The target is a BetI-type transcriptional repressor C-terminal domain-containing protein from Microbacterium, possibly just one domain of it: MTTAADDVLQLGIVERNLDRRELVRMFSIVSAEATDPGHEAHDWLRQRYARVIADYAGAIAADRAAGRIDPPVGDDTALAALVITGWEGVQIRWLADDSDPVAAMSLLLSSALRPRAA

The starting binder is a nanobody: QVQLQESGGGLVQAGGSLRLSCAASGTISSNSYMGWYRQAPGKERELVAGILGDRFTLYADSVKSRFTISRDNAKNTVYLQMNSLKPEDTAVYYCAAIDGPFFIDVYWGQGTQVTVSS

The site is mostly helical. It offers nonpolar side chains, including Met26, Phe27, Trp44, Ile84 and Trp87, alongside charged ones such as Asp7, Arg48 and Arg51. The nanobody's CDR1 and CDR2 sit around the target's Met26 and Trp44, while Phe102 in CDR3 rests among the target's Val8, Tyr56, Val83, Ile84 and Trp87.

The structures here are models, so every effect on binding is a prediction. Numbering runs sequentially along each chain, without an antibody scheme. Each step alters the nanobody and is compared with the reference, the best design so far.

The first step changes Asp99 to Lys in CDR3, and computed binding goes down sharply. The aspartate only grazes the target's Arg51, and the variant has no reliable pose. A positive charge beside that arginine is a plausible cause.

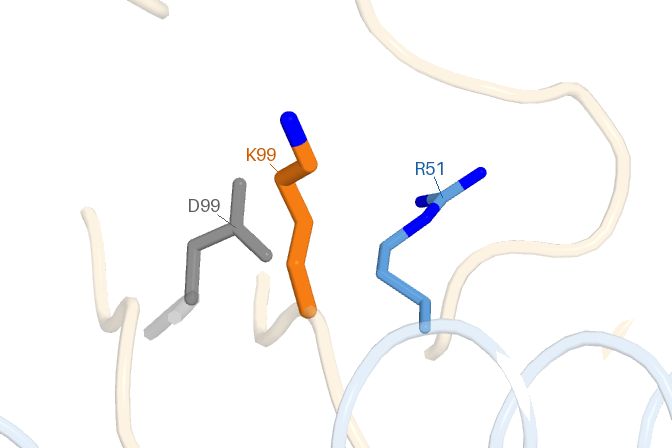
Asp99 to Lys near the target's Arg51, with the old side chain gray, the new one orange and target residues blue. Each close-up shows one of several predicted models, with close polar atoms joined by dashes; the discussion ignores those that don't recur across predictions.

Changing Leu58 to Thr in CDR2 and Phe102 to Tyr in CDR3 is predicted to be damaging. Leu58 lies against the target's Met26, and Phe102 occupies a largely nonpolar pocket. Both replacements bring a hydroxyl to a greasy surface, but the resulting model is too uncertain to show which matters.

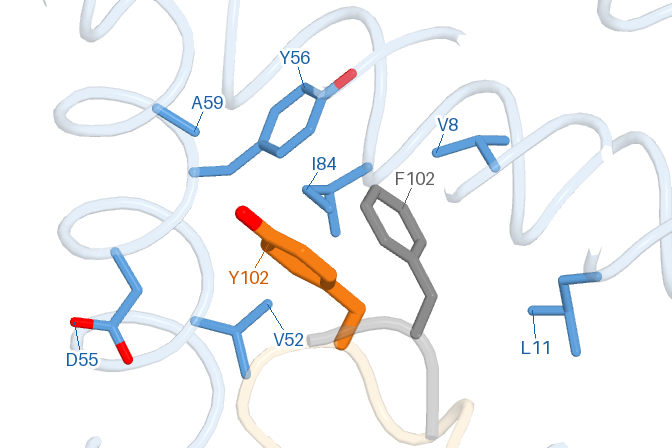
Phe102 to Tyr among target residues including Val8, Tyr56 and Ile84.

With Asn31 to Gly in CDR1 and Leu52 to Ile in CDR2, the design is predicted to bind worse. Asn31 hydrogen-bonds to the target's Trp44, and Leu52 touches Met26, Phe27 and Trp44 there. Glycine removes a side chain and isoleucine moves a branch toward the backbone. Either could spoil the fit, though no dependable pose emerges.

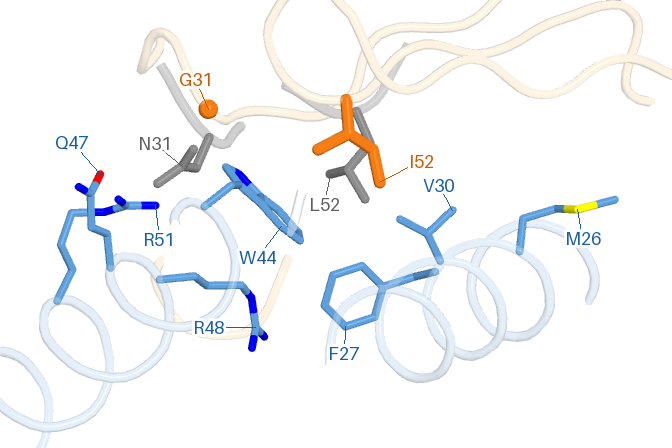
Leu52 to Ile and Asn31 to Gly, with the target's Met26, Phe27, Trp44 and Arg48.

Two CDR2 changes, Gly53 to Phe and Leu58 to Phe, are together expected to hurt. Gly53 just brushes the target's Trp44, and Leu58 already covers its Met26. The rings may be too bulky, or the loop may need glycine's flexibility; the variant cannot be placed well enough to tell.

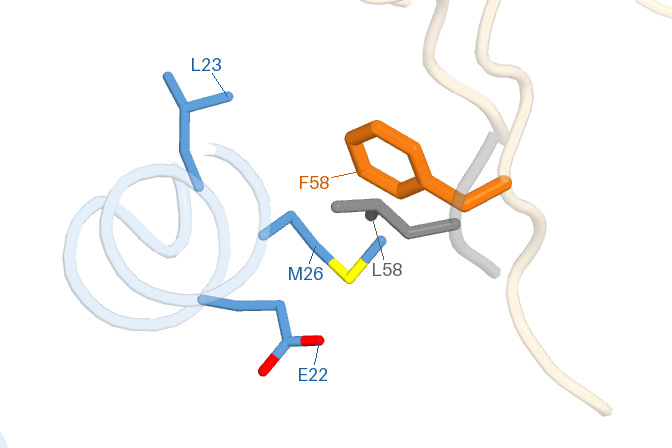
Leu58 to Phe beside the target's Glu22, Leu23 and Met26.

For Tyr33 to Gly in CDR1 with Phe102 to Thr, the predicted effect is negative. The pair removes one ring from the target's Leu23 and Met26 and another from the pocket at its Trp87. Lost packing is a likely reason, although the pose is unresolved and the two losses cannot be separated.

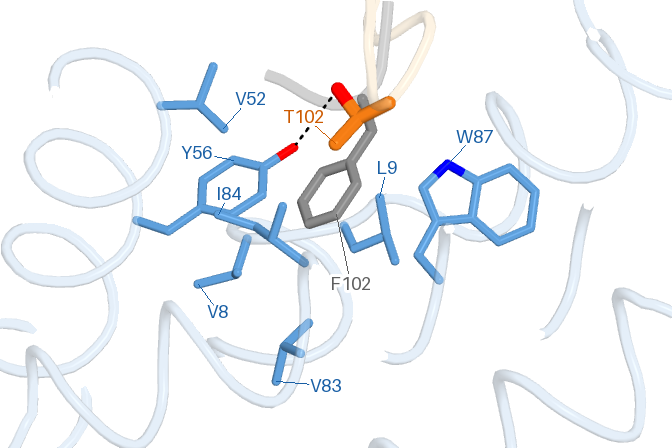
Phe102 to Thr, with the target's Val8, Tyr56, Val83, Ile84 and Trp87.

Asp99 to Leu is predicted to bind worse, again without a trustworthy pose. Leucine is uncharged, so repulsion cannot be the whole story at this position. The acid itself seems useful near the target's Arg51, however light the contact.

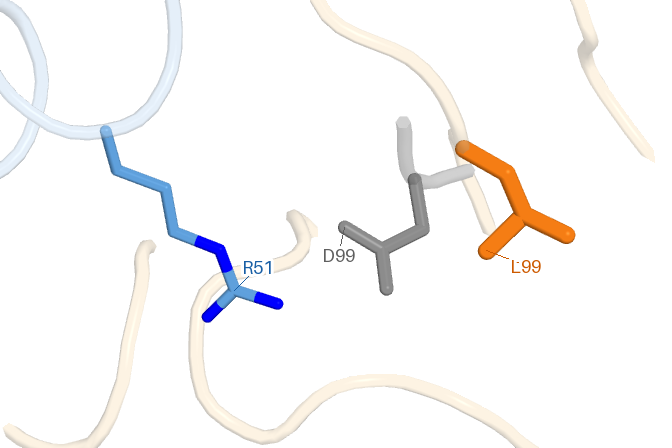
Asp99 to Leu near the target's Arg51.

When Val106 changes to Tyr in CDR3, computed binding goes up. Valine touches the target's Leu18, whereas the longer tyrosine reaches its Val14. The backbone of the binder's Phe103 gains a hydrogen bond to the target's Arg20, while the binder's Asn31 loses its bond to the target's Trp44. The gain may reflect how the whole loop settles. This variant becomes the reference.

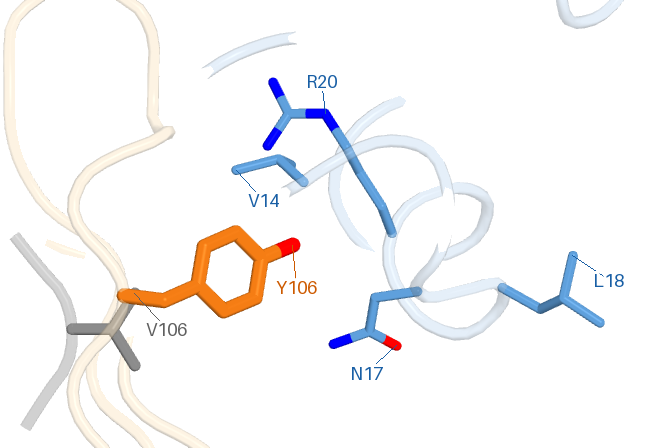
Val106 to Tyr, with the target's Val14, Leu18 and Arg20.

Phe56 to Tyr in CDR2 is expected to hurt. The ring keeps the target's Val30 and Ala41 and adds His39 and Glu40 in a target loop. Other contacts are traded: the binder's Tyr33 gains the target's Phe27, for example, while the binder's Leu52 and Pro101 leave the target's Met26 and Ile84, respectively. These exchanges do not clearly explain the decline, and Phe56 stays.

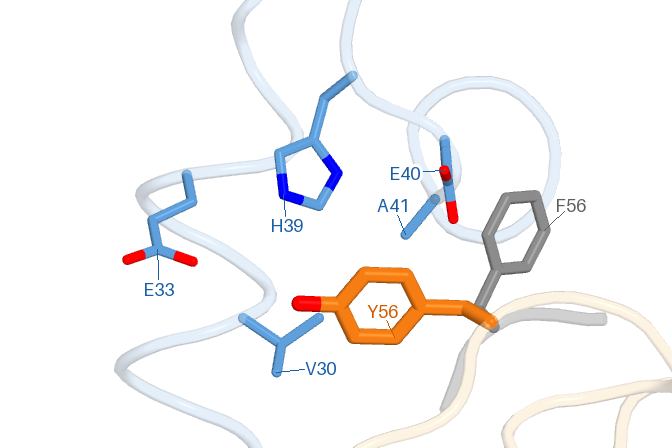
Phe56 to Tyr near the target's Val30, His39, Glu40 and Ala41, with the old binder laid onto the new pose.

Phe103 to Trp in CDR3 is predicted to be advantageous. The residue keeps its backbone hydrogen bond to the target's Arg20 and its packing against Phe27 and Arg48, and now reaches Leu23 too. The target's Arg48 also exchanges a hydrogen bond with the binder's Pro101 backbone for a salt bridge with the binder's Asp99. The broader ring probably fills this space better, and Trp103 joins Tyr106 in the reference.

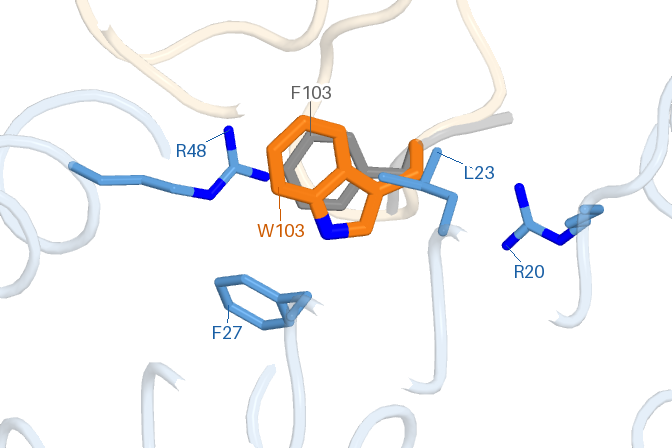
Phe103 to Trp among the target's Arg20, Leu23, Phe27 and Arg48.

Asn31 to Asp is predicted to be tolerated, with binding about level. Salt bridges replace hydrogen bonds to the target's Arg48 and Arg51, and packing against Trp44 remains. Elsewhere, the binder's Arg55 loses its salt bridge to the target's Glu40, among other shifts. Gains and losses may cancel, and the reference keeps Asn31.

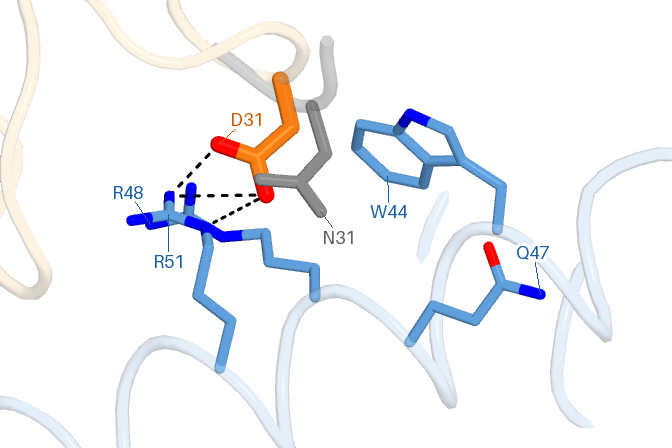
Asn31 to Asp, with the target's Trp44, Gln47, Arg48 and Arg51.

Computed binding hardly moves when Tyr106 changes to Arg. Packing against the target's Val14 and Leu18 gives way to a salt bridge with its Asp19, but the new charge also lies near its Arg20. Attraction and repulsion may offset one another. Tyr106 is retained.

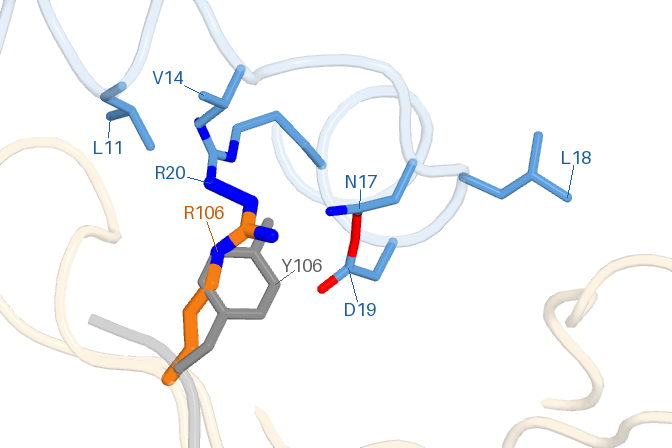
Tyr106 to Arg, with the target's Val14, Leu18, Asp19 and Arg20.

Pairing Pro101 to His with Trp103 to Tyr in CDR3 has a strongly negative predicted effect. Pro101 fits against the target's Val52, Tyr56 and Ile84, while Trp103 spans its Leu23, Phe27 and Arg48. Losing proline's rigidity or tryptophan's breadth could unsettle the loop, but there is no credible pose and neither change can be singled out.

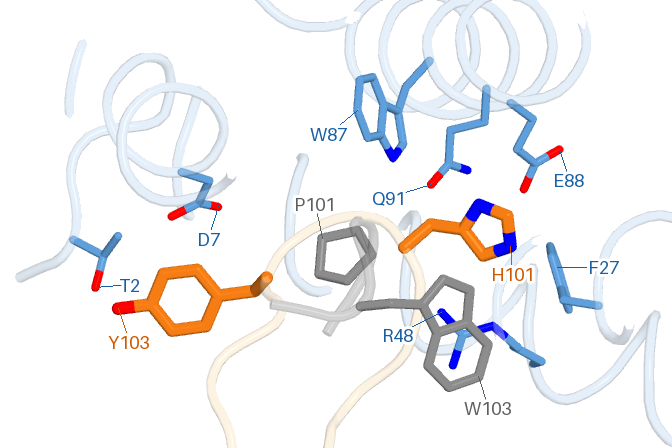
Trp103 to Tyr and Pro101 to His, with target residues including Phe27, Arg48 and Trp87, the variant laid onto the earlier design's pose.

With Phe102 to Leu alone, computed binding goes down. Leucine still meets the target's Tyr56 and Trp87 and picks up Asp7, but no longer reaches Val83 or Ile84, and its backbone hydrogen bond moves from Arg20 to Trp87. The binder's Asp99 and Gly100 both lose their hold on the target's Arg48. A smaller side chain seems to underfill the pocket and disturb its neighbors.

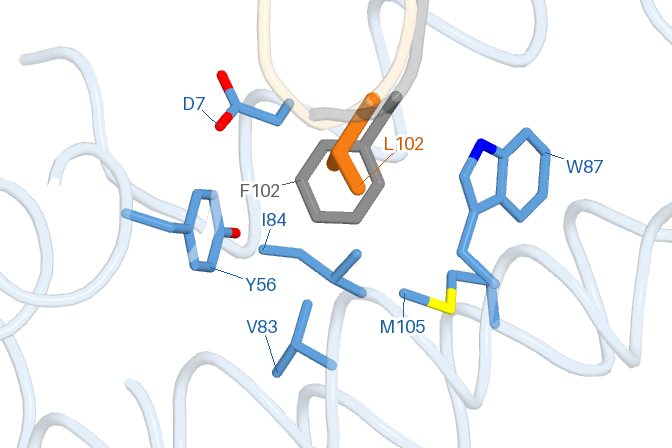
Phe102 to Leu, with the target's Asp7, Tyr56, Val83, Ile84 and Trp87.

Asp99 to His is predicted to be severely damaging. In this reference the aspartate forms salt bridges with the target's Arg48 and Arg51, which histidine cannot reproduce. The variant's placement is uncertain, but the result agrees with lysine and leucine in suggesting a need for negative charge here.

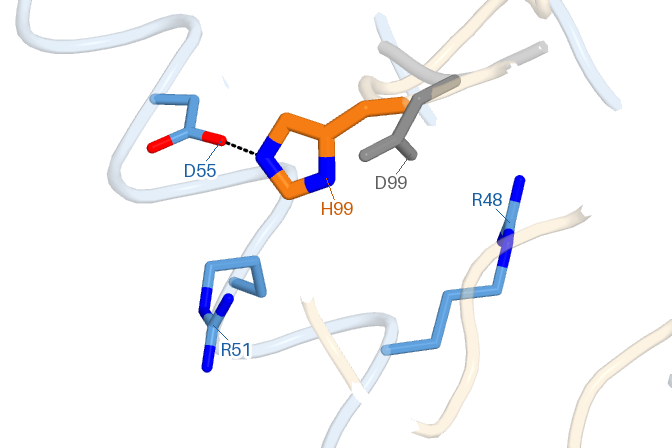
Asp99 to His near the target's Arg48, Arg51 and Asp55.

Leu58 to Lys is predicted to bind far worse. Leucine touches the target's Glu22 and Met26; lysine keeps Met26, adds Val30 and forms a salt bridge with Glu33. However, the pose shifts, and the binder's Ser29 and Asn31 lose contacts with the target's Arg51, with Asn31 also losing packing against Arg48. The new ion pair appears to come at the expense of CDR1's fit.

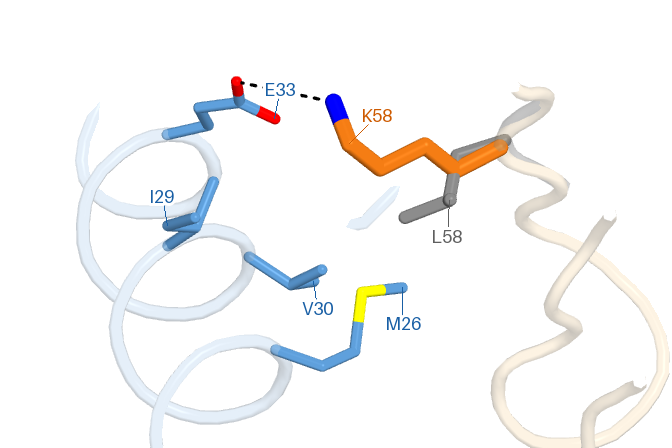
Leu58 to Lys near the target's Met26, Val30 and Glu33, with the old binder laid onto the new pose.

Phe56 to Tyr combined with Ile104 to Arg in CDR3 is expected to help. Tyr56 adds the target's His39 to the contacts with Val30, Glu40 and Ala41. Arg104 keeps isoleucine's packing against the target's Leu11 and forms salt bridges with its Asp7 and Asp55, a natural match for a long, positive side chain. Tyr56 alone was unfavorable on an earlier reference, but Arg104 is never tried alone, so the gain belongs to the pair. Both enter the reference.

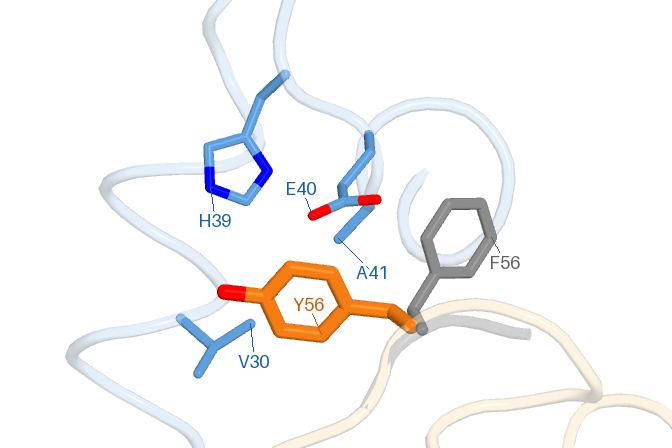
Phe56 to Tyr near the target's Val30, His39, Glu40 and Ala41, with the old binder laid onto the new pose.

On this reference, Phe102 to Leu sends computed binding steeply down. Leucine holds the target's Val8, Tyr56 and Ile84 but gives up Leu11, Val83 and Trp87. Once more, the binder's Asp99 and Gly100 let go of the target's Arg48. The repetition suggests that the ring both fills its pocket and positions the loop, and Phe102 remains.

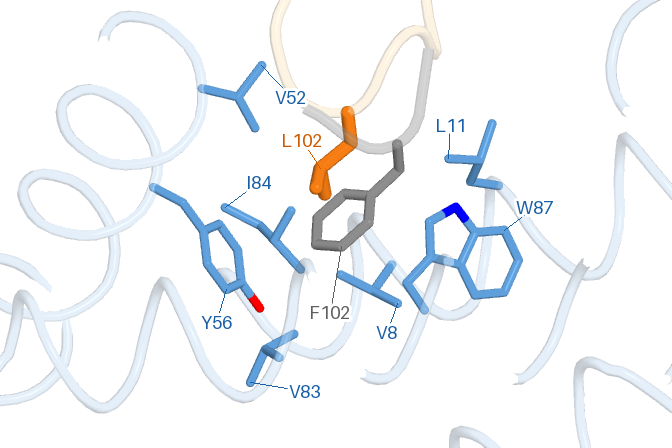
Phe102 to Leu among target residues including Val8, Leu11, Tyr56, Val83, Ile84 and Trp87.

The best design overall carries Phe56 to Tyr, Phe103 to Trp, Ile104 to Arg and Val106 to Tyr. It is predicted to bind far better than the start, with a confidently modeled interface: QVQLQESGGGLVQAGGSLRLSCAASGTISSNSYMGWYRQAPGKERELVAGILGDRYTLYADSVKSRFTISRDNAKNTVYLQMNSLKPEDTAVYYCAAIDGPFWRDYYWGQGTQVTVSS

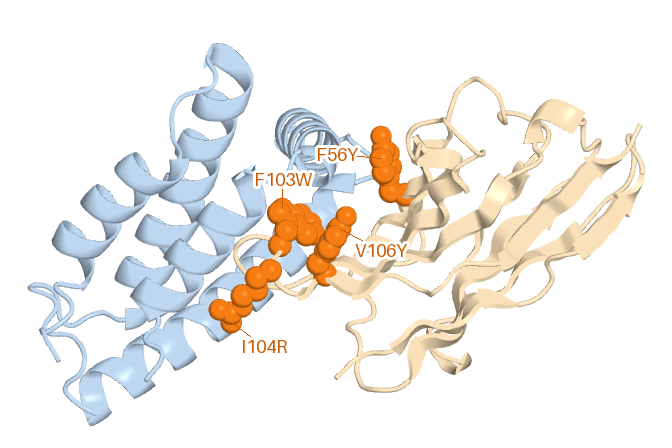
The whole final complex, with the target pale blue, the binder pale orange and side chains that differ from the start as orange spheres.

For this target, the predictions favor a CDR3 with large aromatic residues flanked by matched charges. Phenylalanine suits binder position 102, in the pocket formed by the target's Val8, Leu11, Tyr56, Val83, Ile84 and Trp87. Tryptophan suits 103, which in the final model lies against the target's Phe27, Trp44, Arg48 and Trp87. Position 99 calls for aspartate opposite the target's Arg48 and Arg51, and the best design retains Gly100 and Pro101 beside it. Arginine at 104 meets the target's Asp7 and Asp55, though its support comes only in combination with Tyr56 in the binder. At 106, tyrosine is favored over valine and arginine does about as well, but this position is not among the final model's main contacts.

Outside CDR3, the favored design keeps Tyr33, Leu52 and Leu58 over the nonpolar patch formed by the target's Met26, Phe27, Val30 and Trp44, with asparagine or aspartate tolerated at binder position 31. The predictions argue against removing the acid at 99, shrinking the ring at 102, placing lysine at 58 or introducing tyrosine at 56 by itself. They favor a new salt bridge only when the surrounding fit largely survives.